# Antibody Fv variants against ribosomal protein bL17

Target, large ribosomal subunit protein bL17: MRHGHGLRKLNRTSSHRLAMLQNMMNSLIEHEVIKTTVPKAKELRRVIEPMITLAKKPTVANKRLAFDRLRDRDSVVKLFGELGPRFAARPGGYTRILKMGFRVGDNAPMALVELVDRPEIKEEAAEQGAAE

Starting Fv, with heavy (HC) and light (LC) chains each numbered sequentially: VH: EVQLVQSGAEVKKPGASVKVSCKASGYTLASFLMHWVRQAPGQGLEWIGYILAKINDITYARKFQGRVTMTADTSTSTVYMELSSLRSEDTAVYYCARQKGLSGKYFLYWGQGTLVTVSS VL: DVQVTQSPSSLSASVGDRVTITCRSSQSVIDDYGINLFSWYLHKPGKAPQLLIYEASNRASGVPDRFSGSGSGTDFTLTISSLQPEDFATYYCQQNLLMRATFGQGTKVEIK

Predicted starting complex, target first:
């Protein structure tokens, strides 16, 4: 009973937190970088890193679990199709939190959260016109 | 090679505004931080601010807060810096500079510079 | 804000001399990953600044071996082991710990 009552009270606050974390996870998957407060960055790291670990085994069950948490099909497609393979050999630490000073007004500590090992488009081969 | 090409020199009167452009080639602009730096005659380098267009993250140096606006057009790979309420001490060469990645935080590529002259 | 103090403001030297320029920041510029967010630039009149040293001690591509950077935390040194004619320029250090970059005042290296 005590857990059920506490869950209902936390469930309303947890609904807002879950929606925020879900949005941040989807944004991080899509853009591979977001800016947020340091406390939220640490919370995001705690939830996104298990999701990337999950994506290393692309079973139907794991894809369903990921969709249940992300509620965004494009995020699940990228998570399993690109991020899982990219981090396959890395045992953890898929994110980096880069401190960014303090926000004007409330002086909140700010950070960028990025996925490591991001691919870059290199111009040298395409500009030389060598291949095509 | 990555190149940053800036708009041409400008002459302005005090109280006017100037908008300098910086066009990037070779990389998706949205993935990189673009900084603006200036040098007034006889003075050192002065950081103005940065824009990370991908997430609309913009920060200005305190000295320029309220007078500077940075924007980007990702379809043309161009960033803009607008400085308003110009004064004679704003006469300087203005540079855009691209940061190498997010974590290294150093300015790898620089535009050729844009001379802005503010005279009455 | 992190303040950076550079010295000397100018120096006179001859080709072949060893030149040392120092910078001190008001707080440590090491990030949570152990990286010194500190750089050195060369600037000549009429040209854009050029990156010489990044992350305290790494030479940028194309920078000659005579340039070296050292130091950590708050104290940083740029050394030119044997000054060449093309090295007469103004040198700037930079910190960018919290994405609010600051430059040293500059050191003008002049021919003697």
């Amino acid at each position: 009973m005590r857990h059920g009552h506490g869950l209902r009270k936390l469930n309303r606050t947890s609904s807002h937190r879950l929606a925020m974390l879900q949005n941040m996870m989807n944004s991080l998957i899509e853009h591979e970088v977001i800016k947020t407060t340091v406390p939220k960055a640490k919370e995001l790291r705690r939830v996104i890193e298990p999701m990337i670990t999950l994506a290393k085994k692309p079973t139907v069950a794991n894809k369903r679990l990921a969709f249940d948490r992300l509620r965004d099909r494009d995020s699940v497609v990228k998570l399993f199709g690109e991020l899982g393979p990219r981090f396959a050999a890395r045992p953890g630490g898929y994110t980096r939190i880069l401190k960014m000073g303090f926000r004007v007004g409330d002086n909140a500590p700010m950070a960028l959260v990025e996925l490591v090992d991001r691919p870059e488009i290199k111009e040298e081969a395409a500009e030389q016109g060598a291949a095509e | 090679e990555v190149q940053l090409v800036q708009s041409g020199a400008e002459v302005k009167k005090p109280g006017a505004s100037v908008k300098v452009s910086c066009k990037a080639s070779g990389y998706t602009l949205a993935s990189f931080l673009m900084h603006w730096v200036r040098q007034a005659p006889g003075q050192g380098l002065e950081w103005i601010g940065y824009i990370l267009a991908k997430i609309n993250d913009i920060t200005y140096a305190r000295k320029f807060q309220g007078r500077v606006t940075m924007t980007a057009d990702t379809s043309t790979s161009t960033v803009y810096m607008e400085l308003s309420s110009l004064r004679s001490e704003d006469t300087a060469v203005y540079y855009c500079a691209r940061q190498k990645g997010l974590s290294g935080k150093y300015f790898l590529y620089w535009g050729q510079g844009t001379l802005v002259t503010v005279s009455s | 804000d992190v303040q950076v103090t550079q010295s000397p403001s100018s120096l006179s030297a001859s080709v072949g001399d060893r030149v040392t320029i120092t910078c001190r920041s008001s707080q440590s510029v090491i990030d949570d990953y152990g990286i010194n967010l500190f750089s050195w630039y060369l600037h000549k009149p009429g040209k854009a600044p050029q990156l010489l040293i990044y992350e305290a001690s790494n030479r940028a591509s194309g920078v000659p071996d005579r340039f070296s950077g050292s130091g950590s935390g708050t104290d940083f040194t740029l050394t030119i082991s044997s000054l060449q004619p093309e090295d007469f320029a103004t040198y700037y250090c930079q910190q960018n710990l919290l994405m609010r970059a600051t430059f040293g005042q500059g050191t003008k290296v002049e021919i003697k």

All structures and binding effects described here were computed with a model, not measured.

## Round 1

HC Lys100 to Glu appeared to have no effect on predicted binding. This CDR-H3 lysine had only grazed target Glu120, and its replacement put two negative charges close together. Elsewhere, contacts were traded: HC Ser31 gained a backbone hydrogen bond to target Arg118, for example, while HC Tyr50 left target Met100. These changes may have cancelled out, and the starting design was kept.

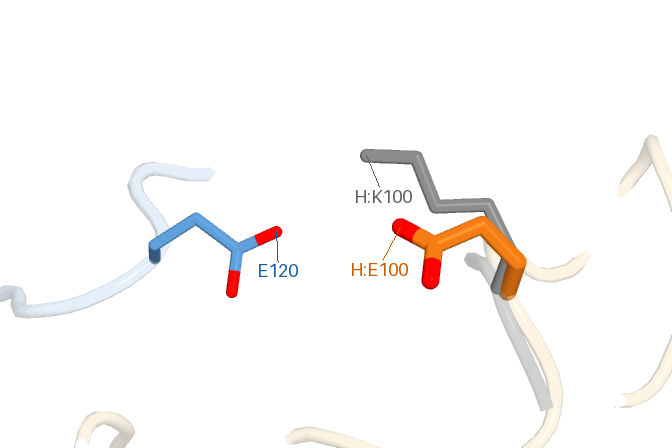
HC Lys100 to Glu near target Glu120, with the old binder laid onto the new pose, the old side chain gray, the new one orange and the target blue. In every panel, a dashed line is a polar contact in that particular model; the discussion ignores those that don't recur across predictions.

## Round 2

In the computational screen, HC Ile55 to Asn was predicted to weaken binding greatly. The CDR-H2 isoleucine had rested against Val33 and Ile34 on a target strand, and with asparagine the model found no reliable binding arrangement. A small polar amide was probably a poor partner for this hydrophobic patch.

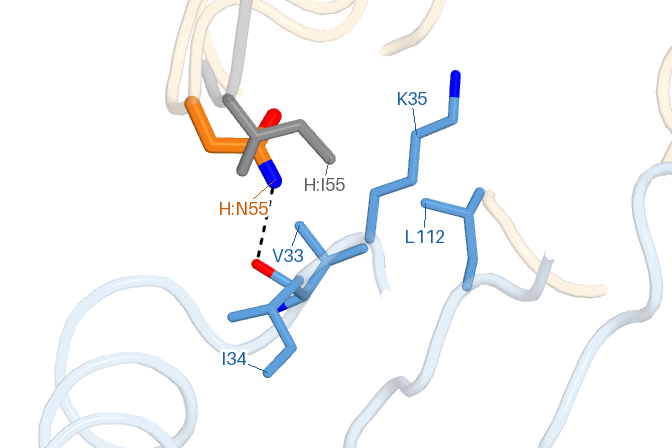
HC Ile55 to Asn, with target Val33, Ile34, Lys35 and Leu112.

## Round 3

Checked in silico, HC Gly26 to His looked like a wash. The CDR-H1 glycine had lain at the fringe of the site, brushing target Ile121 and Glu123. The pose shifted, but histidine found no lasting partner, so glycine stayed.

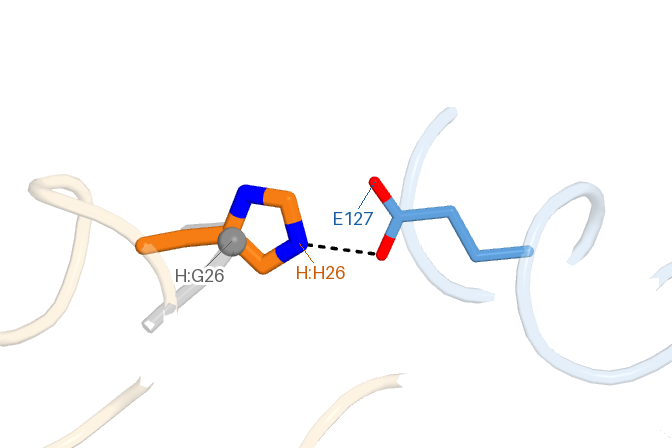
HC Gly26 to His and target Glu127, with the old binder laid onto the new pose.

## Round 4

With HC Ile55 to Tyr in place, the Fv was expected to bind far worse. Isoleucine's fit against target Val33 and Ile34 gave way to a complex that could not be modelled with confidence. The large, hydroxyl-tipped ring may have been the wrong shape for a patch suited to a compact aliphatic group.

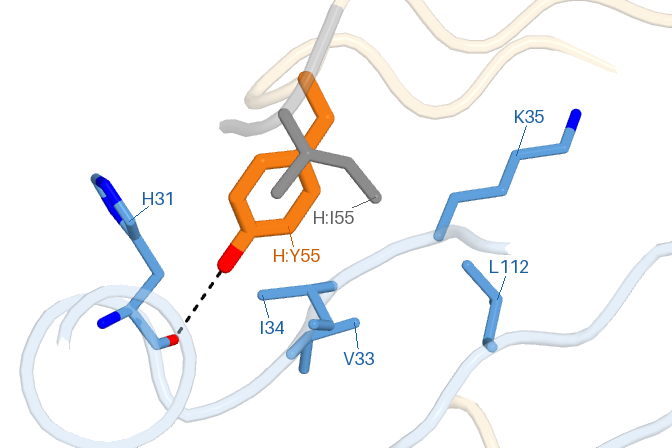
HC Ile55 to Tyr, with target His31, Val33, Ile34, Lys35 and Leu112.

## Round 5

The predicted affinity of the HC Leu102 to Gln variant came out even with the best design so far. In CDR-H3, leucine had contacted target Val33, Leu112, Glu114 and Arg118, whereas glutamine lay against target Val116. HC Ser103 lost its hydrogen bond to target Arg96, but HC Thr28 and Ser31 gained backbone hydrogen bonds to target Glu120 and Arg118, respectively. The CDR-H1 gains perhaps offset the losses. Leucine was retained.

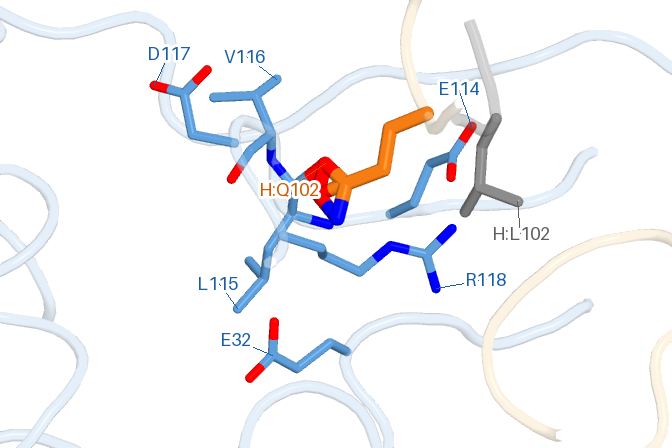
HC Leu102 to Gln near target Glu114, Val116 and Arg118, with the old binder laid onto the new pose.

## Round 6

HC Ile55 to Met appeared to impair predicted binding. The variant had no dependable pose, so any contact with isoleucine's partners, target Val33 and Ile34, was uncertain. Methionine is hydrophobic but unbranched and flexible, which suggested that shape mattered here along with nonpolar character.

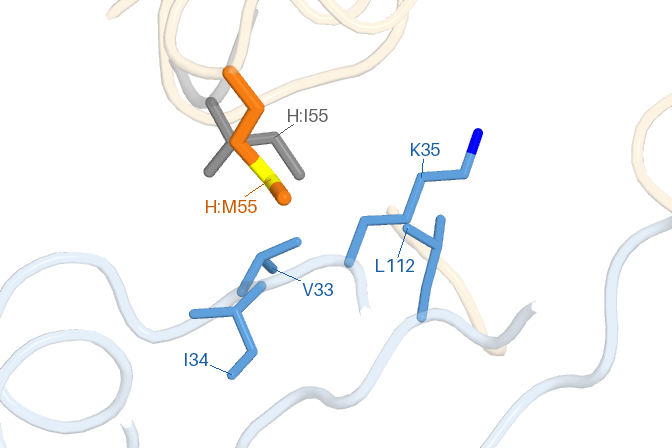
HC Ile55 to Met, with target Val33, Ile34, Lys35 and Leu112.

## Round 7

In the screen, HC Ser103 to Ala was predicted to leave binding about unchanged. Removing this CDR-H3 hydroxyl cost a hydrogen bond to target Arg96, but alanine still sat against target Arg96 and Leu98. The bond probably added little, as can happen when water is an equally good partner. Serine stayed.

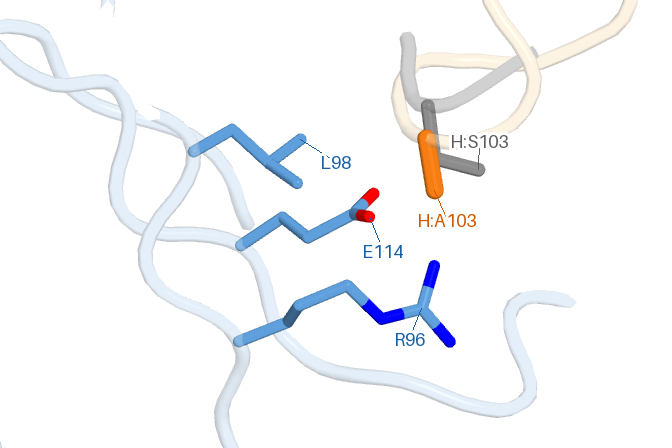
HC Ser103 to Ala, with target Arg96, Leu98 and Glu114.

## Round 8

An in silico check of HC Gly26 to Asn showed no real difference. As with histidine, the pose moved, and glycine's glancing approach to target Ile121 and Glu123 was not replaced by a stable contact. The substitution was not carried forward.

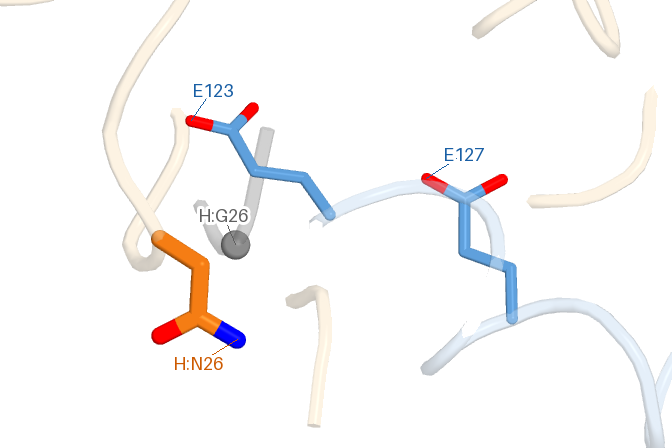
HC Gly26 to Asn, with target Glu123 and Glu127.

## Round 9

With LC Tyr33 to Phe in place, modelled binding was far weaker. The CDR-L1 tyrosine had leaned on target Arg96 and hydrogen-bonded to the backbone of target Ile97. Phenylalanine lacks only the hydroxyl, yet the Fv could no longer be placed reliably. This suggested that the bond to the target strand was an anchor.

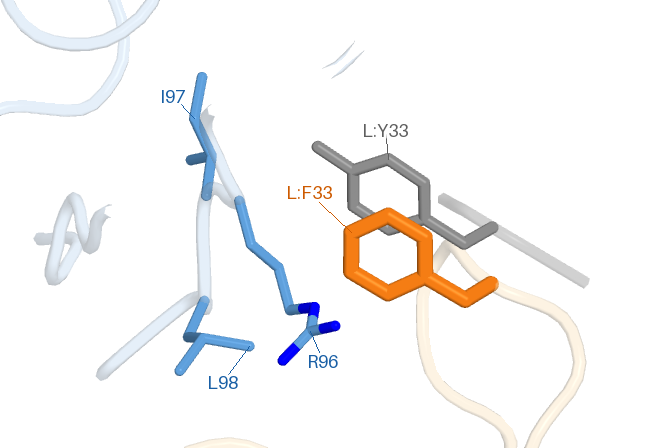
LC Tyr33 to Phe, with target Arg96, Ile97 and Leu98.

## Round 10

The computed affinity of the HC Ser31 to Asp variant came out ahead, making it the best design so far. The CDR-H1 serine had held no steady contact, and aspartate sat near the like-charged target Glu120, so the local contacts did not explain the gain.

The pose shifted, however. HC Phe32 met target Ile121, and HC Arg98 formed a salt bridge with target Glu124. This hold on the target helix may have outweighed the costs, which included HC Lys54 approaching the positive target Arg118 and HC Tyr50 leaving target Met100.

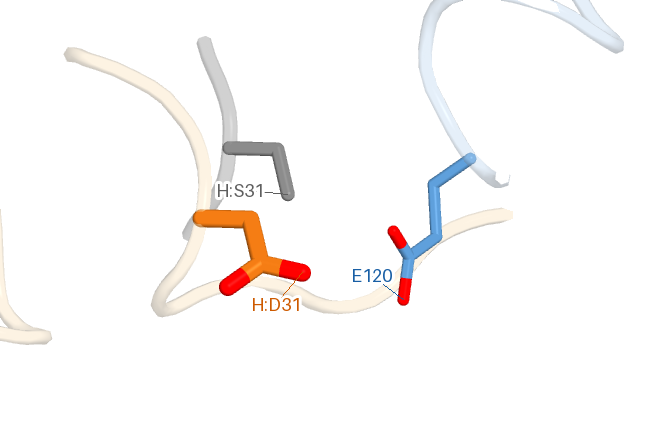
HC Ser31 to Asp, with target Glu120.

## Round 11

HC Phe32 to Lys appeared to weaken modelled binding. The CDR-H1 ring had covered target Ile121, whereas lysine formed a salt bridge with target Glu124. HC Arg98 switched its own bridge from target Glu124 to Glu127, and LC Met99 lost touch with target Leu98 and Leu112. The added charge pairing apparently did not repay the lost hydrophobic contacts, and phenylalanine was kept.

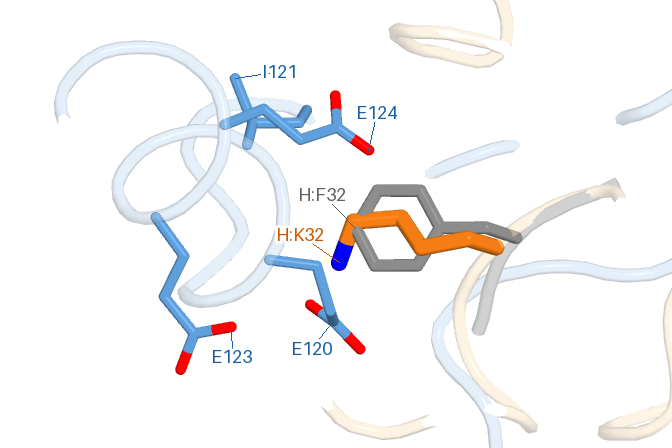
HC Phe32 to Lys, with target Glu120, Ile121, Glu123 and Glu124.

## Round 12

The screen predicted that LC Leu98 to Val would weaken binding. This CDR-L3 leucine had stretched along target Lys99, Met100 and Gly101. Valine no longer reached target Lys99, and neighboring LC Met99 lost contact with target Leu98. The side chain was probably too short to cover this strand, so leucine stayed.

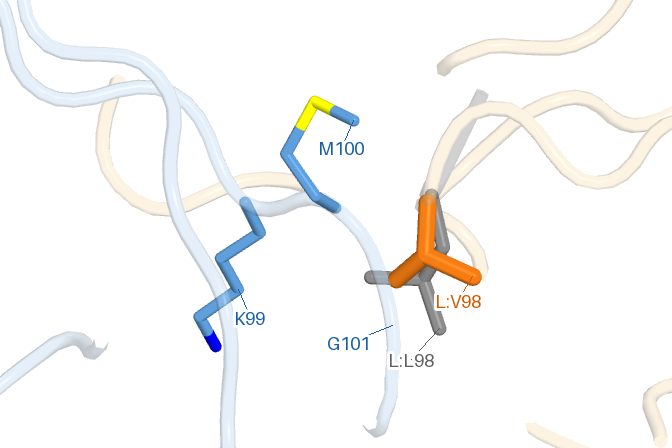
LC Leu98 to Val, with target Lys99, Met100 and Gly101.

## Round 13

Checked in silico, HC Asp57 to Glu looked like an upgrade and was carried forward with HC Asp31. The CDR-H2 glutamate preserved the salt bridge to target Lys35 and also reached target Met100. Its extra methylene plausibly added packing without sacrificing the charge pair. Elsewhere, HC Asp31 gained a backbone hydrogen bond to target Arg118, while HC Ser103 drew away from target Leu98.

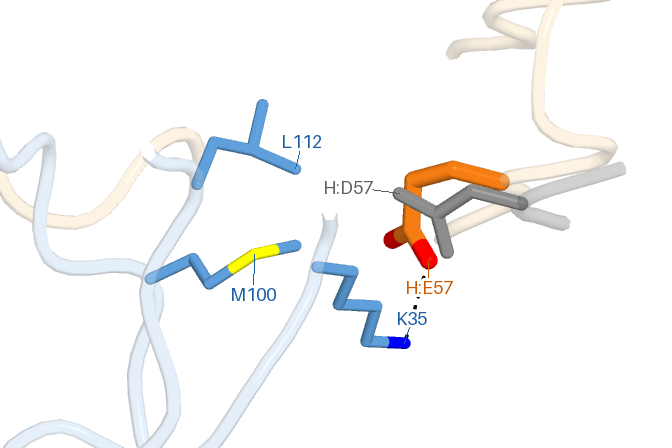
HC Asp57 to Glu, with target Lys35, Met100 and Leu112.

## Round 14

With LC Met99 to Phe in place, the Fv was expected to bind better and became the best design so far. The CDR-L3 methionine had touched target Leu98, Met100 and Leu112. Phenylalanine kept those partners and added target Lys99, and HC Ser103 regained target Leu98. A broad, rigid ring likely covered this mostly hydrophobic strand surface more fully than a flexible chain.

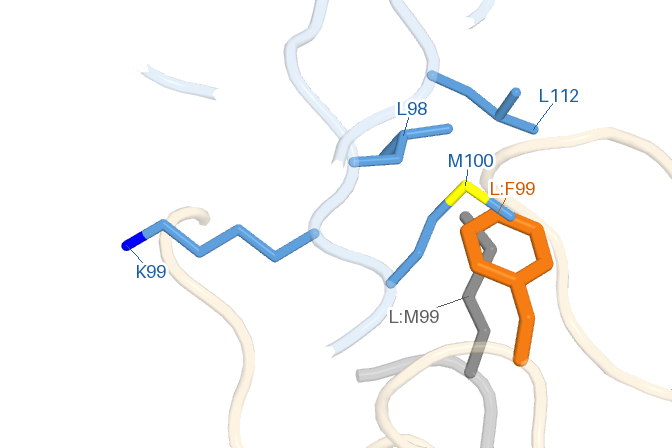
LC Met99 to Phe, with target Leu98, Lys99, Met100 and Leu112.

## Round 15

The predicted affinity of the LC Leu98 to Ile variant came out level with the best design so far. Both isomers lay against target Lys99 and Met100. Together with the valine result, this suggested that size mattered more than branching here. Leucine was retained.

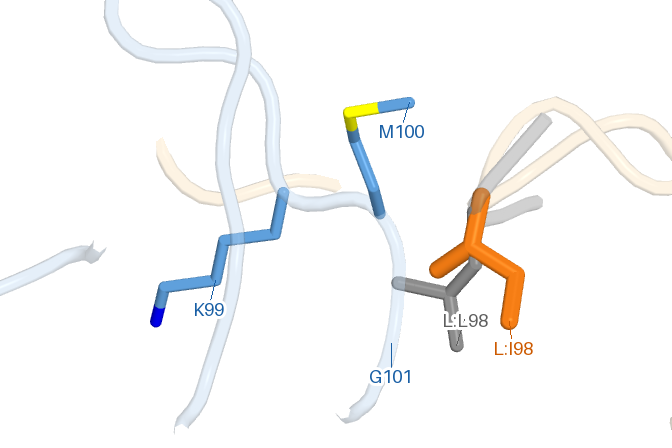
LC Leu98 to Ile, with target Lys99, Met100 and Gly101.

## Round 16

HC Ile55 to Arg appeared to impair predicted binding and was not kept. Arginine contacted target His31 and Val33, hydrogen-bonding to the former and to the backbone of the latter, but gave up isoleucine's contact with target Ile34. HC Thr28 also lost its backbone hydrogen bond to target Glu120, and HC Phe32 left target Ile121. Like the other replacements here, arginine seemed unable to reproduce isoleucine's compact hydrophobic fit.

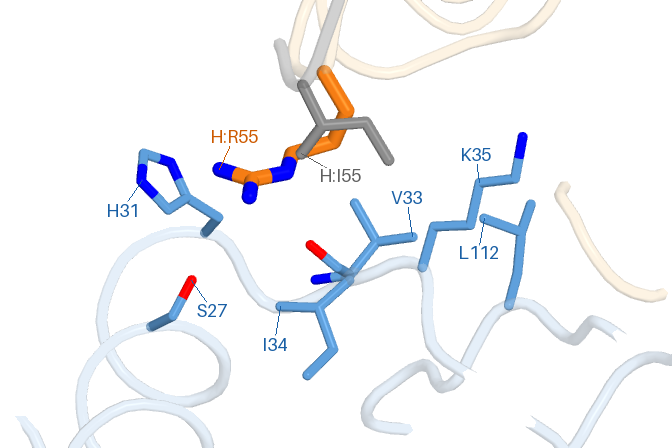
HC Ile55 to Arg, with target residues including His31, Val33 and Ile34.

## The final design and what bL17 favors

The best design overall combined HC Ser31 to Asp, HC Asp57 to Glu and LC Met99 to Phe. It had a confidently modelled interface and ranked far above the start in predicted binding.

Final sequence: VH: EVQLVQSGAEVKKPGASVKVSCKASGYTLADFLMHWVRQAPGQGLEWIGYILAKINEITYARKFQGRVTMTADTSTSTVYMELSSLRSEDTAVYYCARQKGLSGKYFLYWGQGTLVTVSS VL: DVQVTQSPSSLSASVGDRVTITCRSSQSVIDDYGINLFSWYLHKPGKAPQLLIYEASNRASGVPDRFSGSGSGTDFTLTISSLQPEDFATYYCQQNLLFRATFGQGTKVEIK

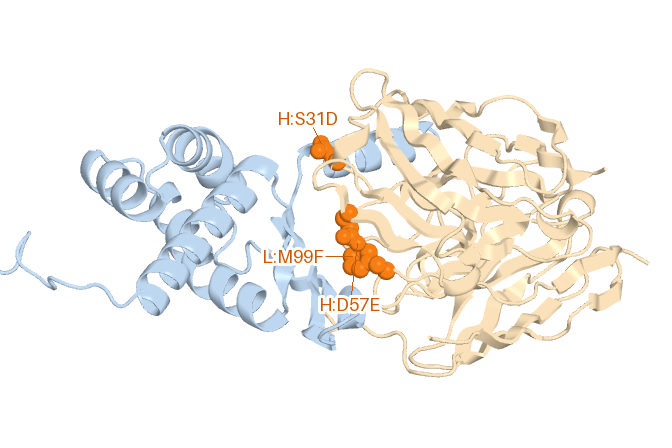
The final complex, with the target pale blue, the binder pale orange and side chains that differ from the start as orange spheres.

The predictions favored close hydrophobic coverage of the target's strands. That meant a compact, branched isoleucine at HC 55 against target Val33 and Ile34, an aromatic ring at LC 99 over target Leu98, Met100 and Leu112, and a leucine-sized residue at LC 98. Among polar contacts, they favored the LC Tyr33 hydroxyl directed at the target Ile97 backbone, and the longer acid at HC 57 paired with target Lys35. LC Asp32 also formed a salt bridge with target Lys99, but was never varied.

Along the target helix bearing Ile121, the predictions preferred phenylalanine at HC 32 and aspartate at HC 31, the latter perhaps through its effect on the pose. HC 26, 100, 102 and 103 tolerated the substitutions tried, without gain. The changes to avoid were polar, bulky or long flexible replacements at HC 55, loss of the LC 33 hydroxyl, a shorter side chain at LC 98, and lysine in place of the HC 32 ring.